Interviewer: The target is a thioredoxin-like fold domain-containing protein from a Desulfobacteraceae bacterium.

Target sequence: MTGTEVVQVRIGGHLVGLIGLKSILEEVARDCAGRDRAAIEEALLARASQANYIAPPAREAYRAGLYREYCKLVGLPLDEEKEGPLVVKVLGPGCPECDRLEKDLMAVLAELKLPADLEHVRDIREIACYGVMGSPALVINGKVVAVGRVPSRNRLREWLKAAAGK

Starting minibinder: GKLRPERPFQFLPPPSRDYDALRFLREIMDHLRELAKKGADVEFERRFVVLNGRPYWRYTAYVRLPEGLQ

Here is the predicted structure of the unmutated complex.
Amino acid sequence: MTGTEVVQVRIGGHLVGLIGLKSILEEVARDCAGRDRAAIEEALLARASQANYIAPPAREAYRAGLYREYCKLVGLPLDEEKEGPLVVKVLGPGCPECDRLEKDLMAVLAELKLPADLEHVRDIREIACYGVMGSPALVINGKVVAVGRVPSRNRLREWLKAAAGK
Amino acid sequence: GKLRPERPFQFLPPPSRDYDALRFLREIMDHLRELAKKGADVEFERRFVVLNGRPYWRYTAYVRLPEGLQ
């Protein structure tokens, strides 16, 4: 009932919408506390499948992603916190340079075939949390790498390869 | 035959054209296509959404399966 909202989570390298994620996680935390990972994953998958279609070829990706979200809720350590794609953010209130940086990032990520979660953050309150004093700002995996300029595509390639471990 | 209640598969493609991510999605789409040949009802929707100040095209497949299909 209260778990009918759709929440986006990372499954198999993608943002995937899941109906009822909060309720699913809370129910498993209550009902399966202290069980091993395999039991938790199976409980999560079974409950998620009630309101969400999970294709058989995607089941393993869903197990991993659901377990990651479960661990966040219950405070268990995540050995796989660096699993999933790069997290890339462009910070800026919608200036032309911000739009150009976003376009260049999309092009370079596609060229390098790197899975990434690319977001353009325009909310001034959210931008302020990064402590940057210029626009655009580029953040890769939580680390500010450029402020006040649109980096060259060569520089973007270097940074994105390094962050992906290439 | 009788179809089970509708369940969605919803995804937001990455903004880059990541080949491996597209392969994952293609595998799911191929599976849905095969289910449709076996009597499943699959309908698609695309919707423009803004999440955390950022625009996405959100794709949703609405799936109703006959009993016994996965």
């Amino acid at each position: 009932m209260t778990g009918t909202e759709v929440v986006q989570v990372r499954i198999g390298g993608h943002l995937v919408g899941l109906i009822g994620l909060k309720s699913i996680l809370e129910e498993v935390a209550r009902d399966c506390a202290g069980r091993d990972r395999a039991a938790i994953e199976e409980a999560l998958l079974a409950r998620a499948s009630q309101a969400n279609y999970i294709a058989p070829p995607a089941r393993e990706a869903y197990r991993a992603g659901l377990y990651r979200e479960y661990c966040k809720l219950v405070g268990l350590p995540l050995d796989e916190e660096k699993e999933g794609p790069l997290v890339v953010k462009v910070l800026g209130p919608g200036c032309p340079e911000c739009d150009r940086l976003e376009k260049d990032l999309m092009a370079v990520l596609a060229e390098l075939k790197l899975p990434a979660d690319l977001e353009h953050v325009r909310d001034i309150r959210e931008i302020a949390c990064y402590g940057v004093m210029g626009s655009p700002a580029l953040v890769i995996n939580g680390k500010v790498v450029a402020v006040g300029r649109v980096p060259s595509r060569n520089r973007l390639r270097e940074w994105l390869k390094a962050a992906a471990g290439k | 035959g009788k179809l089970r209640p509708e369940r969605p598969f919803q995804f937001l493609p990455p903004p880059s054209r990541d080949y491996d991510a597209l392969r994952f999605l293609r595998e799911i789409m191929d599976h849905l296509r095969e289910l449709a040949k076996k009597g499943a009802d699959v309908e698609f929707e695309r919707r423009f959404v803004v999440l955390n100040g950022r625009p996405y095209w959100r794709y949703t497949a609405y799936v109703r399966l006959p009993e016994g299909l996965q």

Designer: Every structure and outcome here is predicted, with nothing measured.

Interviewer: Is R7K+P14R+E27P neutral for binding?

Designer: No, it is predicted to help, and is carried forward. The binder's loop residue Arg14 forms salt bridges with target Asp117 and Glu119, which proline cannot. Helix residue Pro27 settles against target Pro57, and strand residue Lys7 keeps arginine's contacts while adding target Gln50. The pose shifts, and no single change can take the credit.

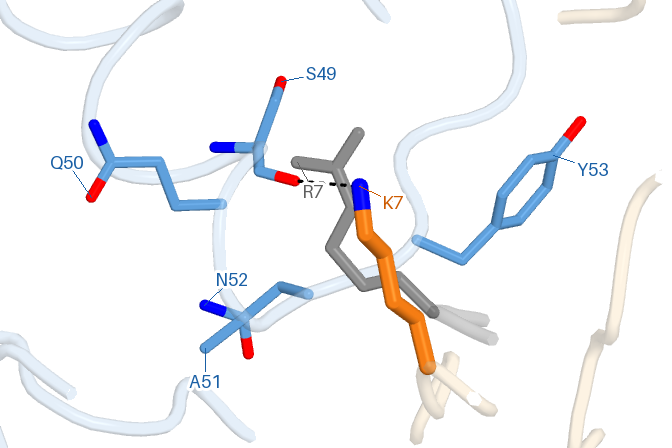
R7K beside target Ser49 to Tyr53, with the old side chain gray, the new orange and target residues blue. The close-ups each come from a single predicted structure, whose polar contacts are dashed; a bond that most other predictions lack is treated as absent in the text.

Interviewer: Could K7D+Q10K+L22F cost the binder some grip?

Designer: Yes, the predicted grip loosens sharply, leaving no reliable pose. Beforehand, binder Lys7 and Gln10 hydrogen-bond to the target's backbone, while Leu22 has no steady contact. Altered charge along the binding strand may be responsible.

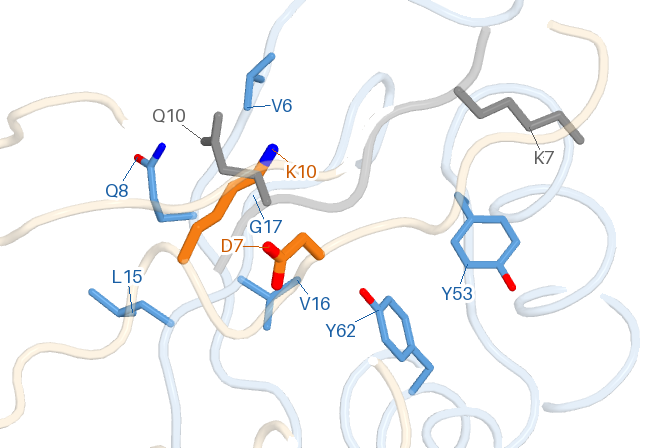
K7D+Q10K overlaid on the earlier pose, near target Gln8, Gly17 and Tyr53.

Interviewer: Up, down or flat: how does L12M+L51H+V63I affect binding?

Designer: Flat, by prediction, so it is not kept. These strand positions retain their main partners: Met12 lies against target Gln8 and Leu15, His51 against Gln8, and Ile63 against Tyr53.

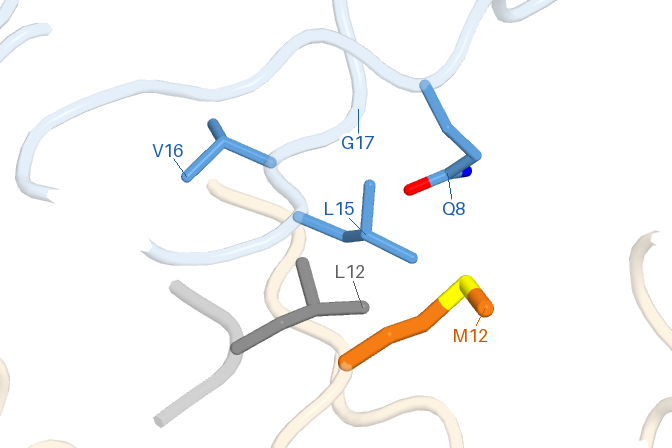
L12M beside target Gln8, Leu15 and Val16.

Interviewer: Does F11I+L32F+L35M improve binding?

Designer: No, predicted binding stays about the same, and the candidate is set aside. Binder Ile11 adds contact with target Val16. In the helix, Phe32 still meets target Tyr53, but Met35 only grazes it.

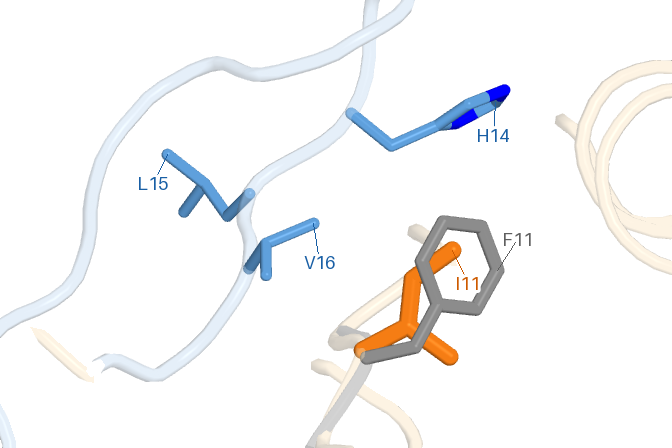
F11I near target His14 to Val16, with the old binder overlaid on the new pose.

Interviewer: After S16P+F24W+Q70E, does the binder attach better?

Designer: Yes, it is predicted to, becoming the best design so far. The larger ring of helix residue Trp24 reaches target Ile11 as well as His14 and Val16. Terminal Glu70 turns a hydrogen bond with target Arg59 into a salt bridge. These gains plausibly outweigh the hydrogen bond that loop residue Ser16 made to target Leu118.

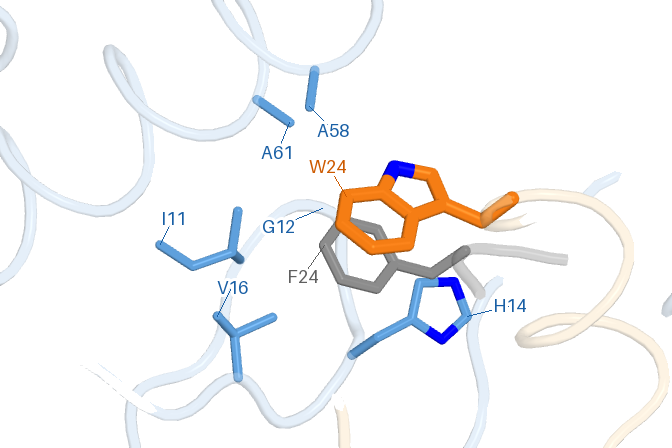
F24W beside target Ile11, His14 and Val16.

Interviewer: Is L12V+V63G neutral?

Designer: No, it is predicted to be very harmful, with no dependable pose. Binder Leu12 covers target Gln8, Leu15 and Val16, and binder Val63 rests on target Tyr53. Shortening both probably removes important packing, and glycine may destabilize its strand.

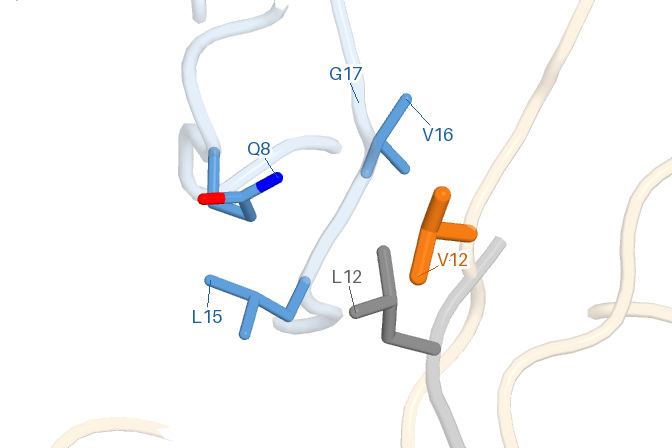
L12V overlaid on the earlier pose, near target Gln8, Leu15 and Val16.

Interviewer: Could F11L+P13M loosen the grip?

Designer: No, the modelled grip tightens, and both changes stay. Local contacts don't explain it: Leu11 only brushes target His14, where phenylalanine packed, and position 13 still lacks a steady partner. The strand changes may act through a shifted pose, which brings binder Gln10, Tyr19 and Asp20 to target Gln8, Glu126 and Lys89, respectively.

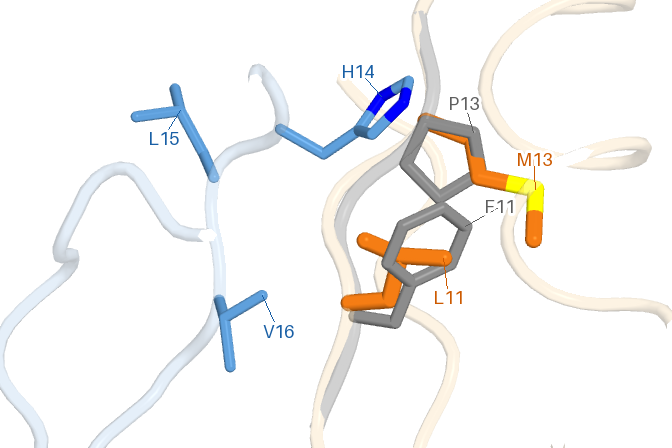
F11L+P13M near target His14 to Val16, with the old binder overlaid on the new pose.

Interviewer: Up, down or flat for F9Q+L11Q+W24Y?

Designer: Far down in the prediction, without a credible pose. Binder Phe9 ordinarily contacts target Tyr53, and Trp24 covers the patch around target Ile11 and Val16. More polar replacements probably suit these greasy surfaces poorly.

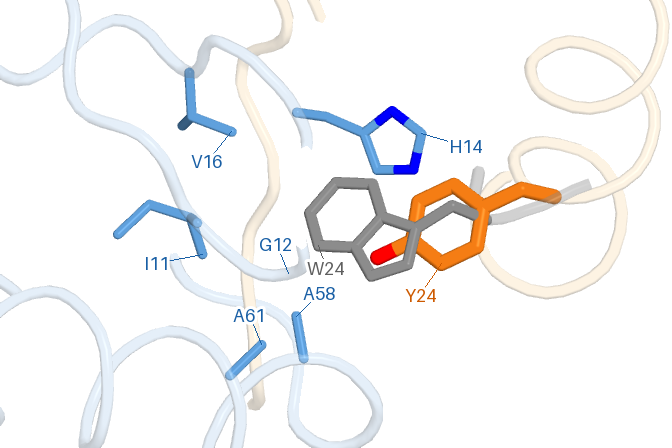
W24Y overlaid on the earlier pose, near target Ile11, His14 and Val16.

Interviewer: Does F9G+Y19F+R23M make it bind better?

Designer: No, predicted binding is much worse. Binder Gly9 has no ring to offer target Tyr53, Phe19 leaves target Glu126, and uncharged Met23 cannot keep arginine's salt bridge to target Glu119. The pose also moves.

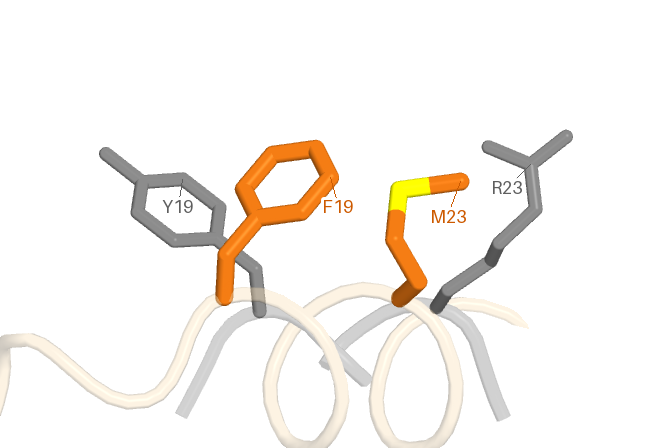
Y19F+R23M with the old binder overlaid on the new pose and no target residue close enough to draw.

Interviewer: With P8Q+Y19R+I28Y, does it attach better?

Designer: No, less well, as modelled. Yet binder Gln8 adds a backbone bond to target Ala51, Arg19 pairs with target Glu119 and Glu126, and Tyr28 hydrogen-bonds to the target's backbone. Losses elsewhere may outweigh this, including binder Phe9 on target Tyr53 and binder His31 on target Pro57.

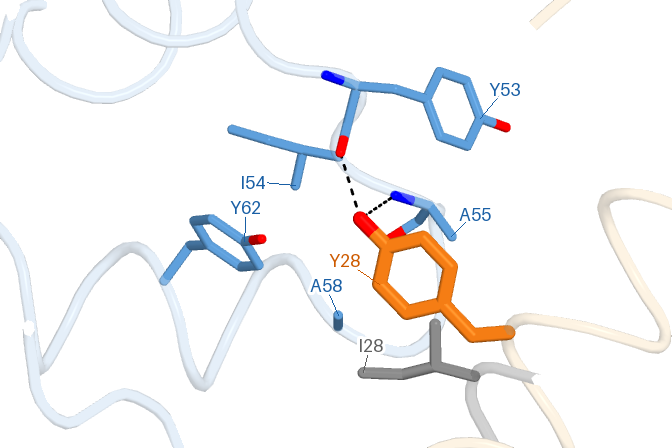
I28Y beside target Tyr53, Ile54, Ala55 and Ala58.

Interviewer: Is K7L+R23L+L51D neutral for binding?

Designer: Yes, about neutral by prediction, so the best design so far stands. Binder Leu7 still lies along target Ala51 to Tyr53 without lysine's hydrogen bond, and Asp51 hardly reaches target Gln8. Salt bridges to target Glu119 and Lys89 disappear, suggesting they are dispensable here.

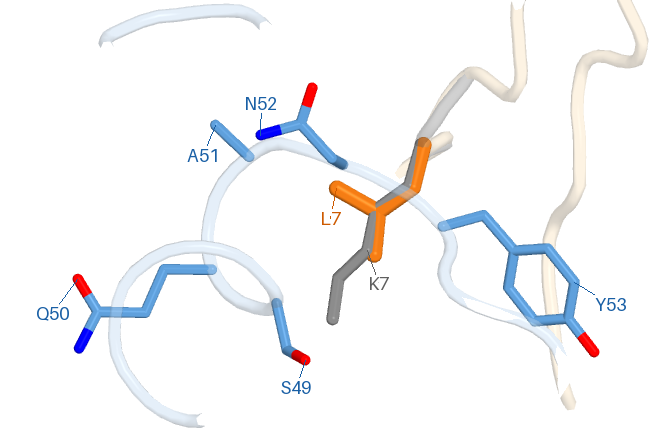
K7L near target Ser49 to Tyr53, with the old binder overlaid on the new pose.

Interviewer: Could A21E+H31Q+L51N weaken the grip?

Designer: Yes, greatly, in the prediction. Replacing helix residue His31 removes a hydrogen bond to target Tyr53 and ring packing against Pro56 and Pro57. Binder Asn51 loses target Gln8, binder Glu21 finds no partner, and the pose shifts.

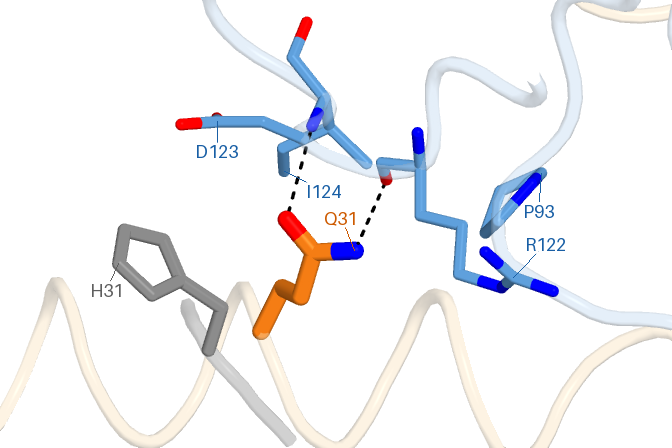
H31Q near target Pro93 and Arg122 to Ile124, with the old binder overlaid on the new pose.

Interviewer: Up, down or flat with Q10W+D20R+W24N?

Designer: Steeply down, as computed, with no trustworthy pose. Binder Asn24 is probably too small and polar to replace tryptophan. Trp10 replaces a side chain that bonds to target Gln8, and Arg20 would put positive charge near target Lys89.

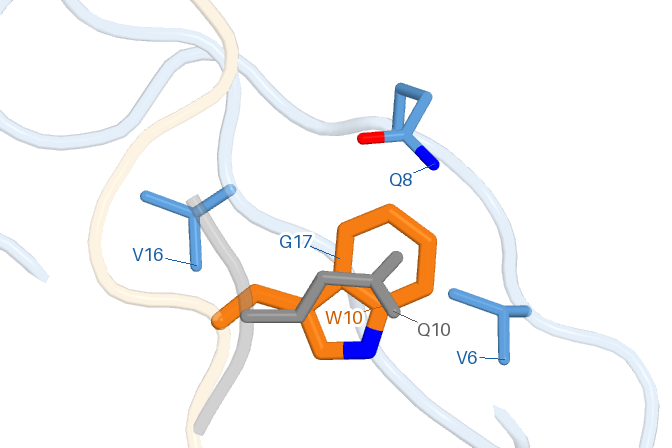
Q10W overlaid on the earlier pose, near target Val6, Gln8 and Gly17.

Interviewer: Does K7R+L11F+P27E improve binding?

Designer: No, restoring these starting residues is predicted to be far worse. Binder Arg7 matches lysine's contacts, Phe11 regains target His14, and Glu27 loses a faint touch on target Pro57. The contacts gained with F11L+P13M vanish, though that hardly explains so large a drop.

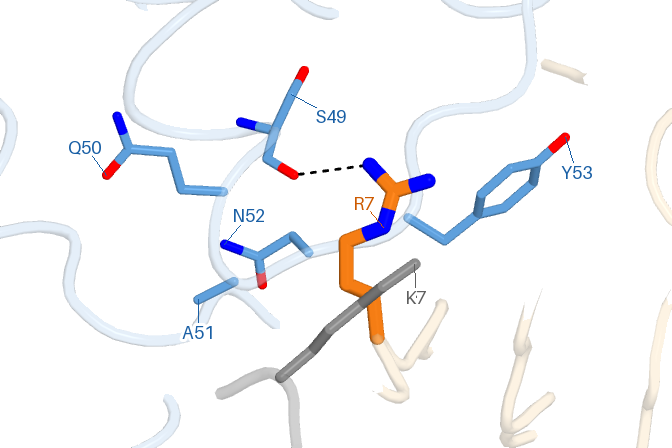
K7R beside target Ser49 to Tyr53.

Interviewer: After L11M+R23V+L35F, does it attach better?

Designer: No, predicted attachment weakens. Binder Met11 gains packing on target His14 and Val16, but Val23 gives up target Glu119, and Phe35 only skims target Tyr53. Since R23L was tolerated in another candidate, the lost bond from binder His31 to Tyr53 may matter more.

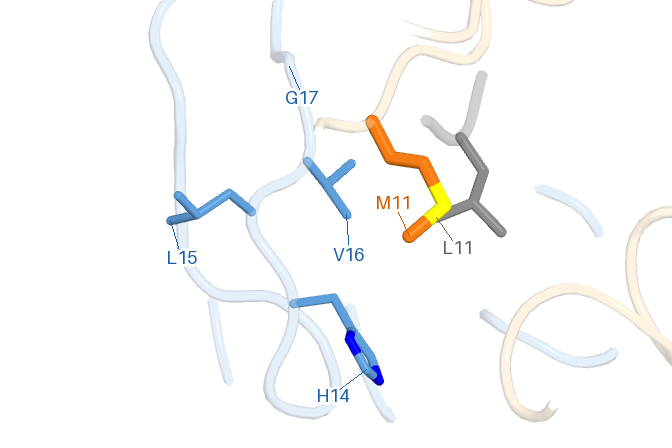
L11M beside target His14 to Gly17.

Interviewer: Is P8G+Y19N+L35Y neutral?

Designer: No, it is predicted to hurt. Binder Asn19 hydrogen-bonds to target Glu126 and Tyr35 reaches target Tyr53, but Gly8 loses proline's packing on target Ile19 and may make the strand floppier. Binder Glu70 also loses its salt bridge.

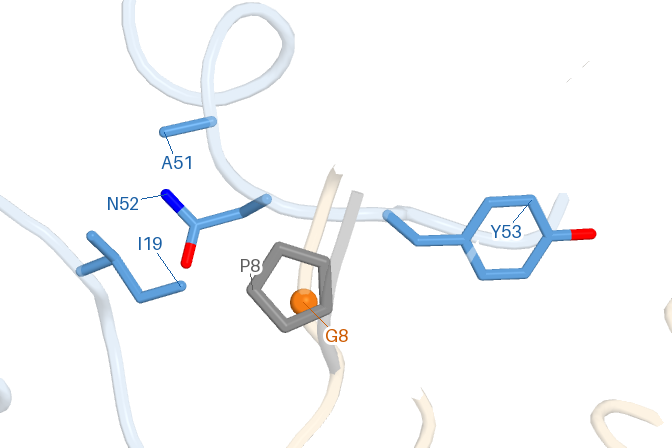
P8G beside target Ile19 and Ala51 to Tyr53.

Interviewer: Could Q10H+W24F+H31D cost some grip?

Designer: Yes, the computed grip loosens. Binder His10 keeps the backbone bond to target Gly17, and Asp31 still bonds to target Tyr53. However, the smaller Phe24 retains only target His14, while binder Phe9 and Leu65 come off Tyr53, so reduced packing is a plausible cause.

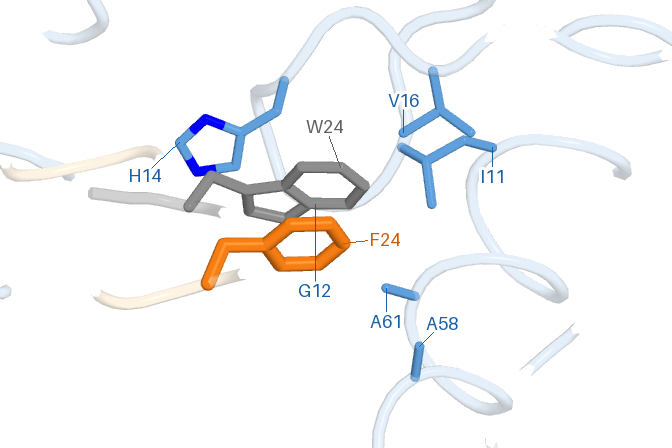
W24F beside target Ile11, Gly12, His14 and Val16.

Interviewer: Which design is best overall?

Designer: The one combining R7K+P14R+E27P, S16P+F24W+Q70E and F11L+P13M. It is predicted to bind far better than the start, with a confidently modelled interface.

Final sequence: GKLRPEKPFQLLMRPPRDYDALRWLRPIMDHLRELAKKGADVEFERRFVVLNGRPYWRYTAYVRLPEGLE

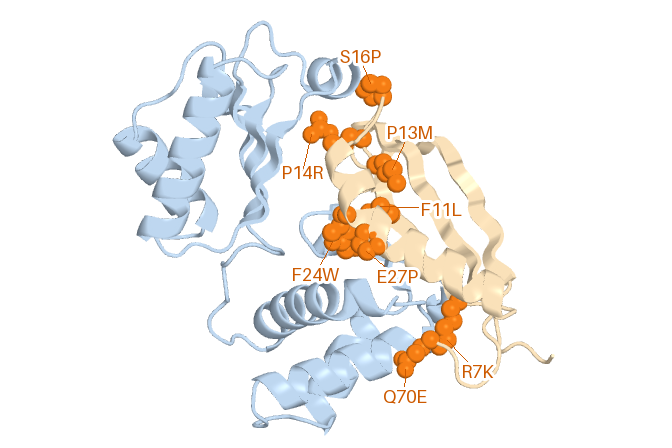
The final complex, with the target pale blue, the binder pale orange and side chains that differ from the start as orange spheres.

Interviewer: What does this target want from a binder?

Designer: The predictions favor a strand whose backbone pairs with the target: binder Pro8 with Tyr53, Gln10 with Gly17, and Leu12 with Leu15. They favor surrounding target Tyr53 with hydrophobic side chains, here binder Phe9, Leu32, Val63 and Leu65, plus a hydrogen bond from His31. Binder position 24 suits a large aromatic, with tryptophan spanning target Ile11, Gly12, His14 and Val16, and an acid at binder position 70 complements target Arg59.

Because the changes come in groups, these preferences are inferences. Similar hydrophobic residues appear tolerated at binder positions 32 and 63, and the salt bridges from positions 20 and 23 seem optional. The predictions argue against glycine at 8, 9 or 63, a polar residue at 9, anything smaller at 24, and adding polar contacts at the expense of existing packing.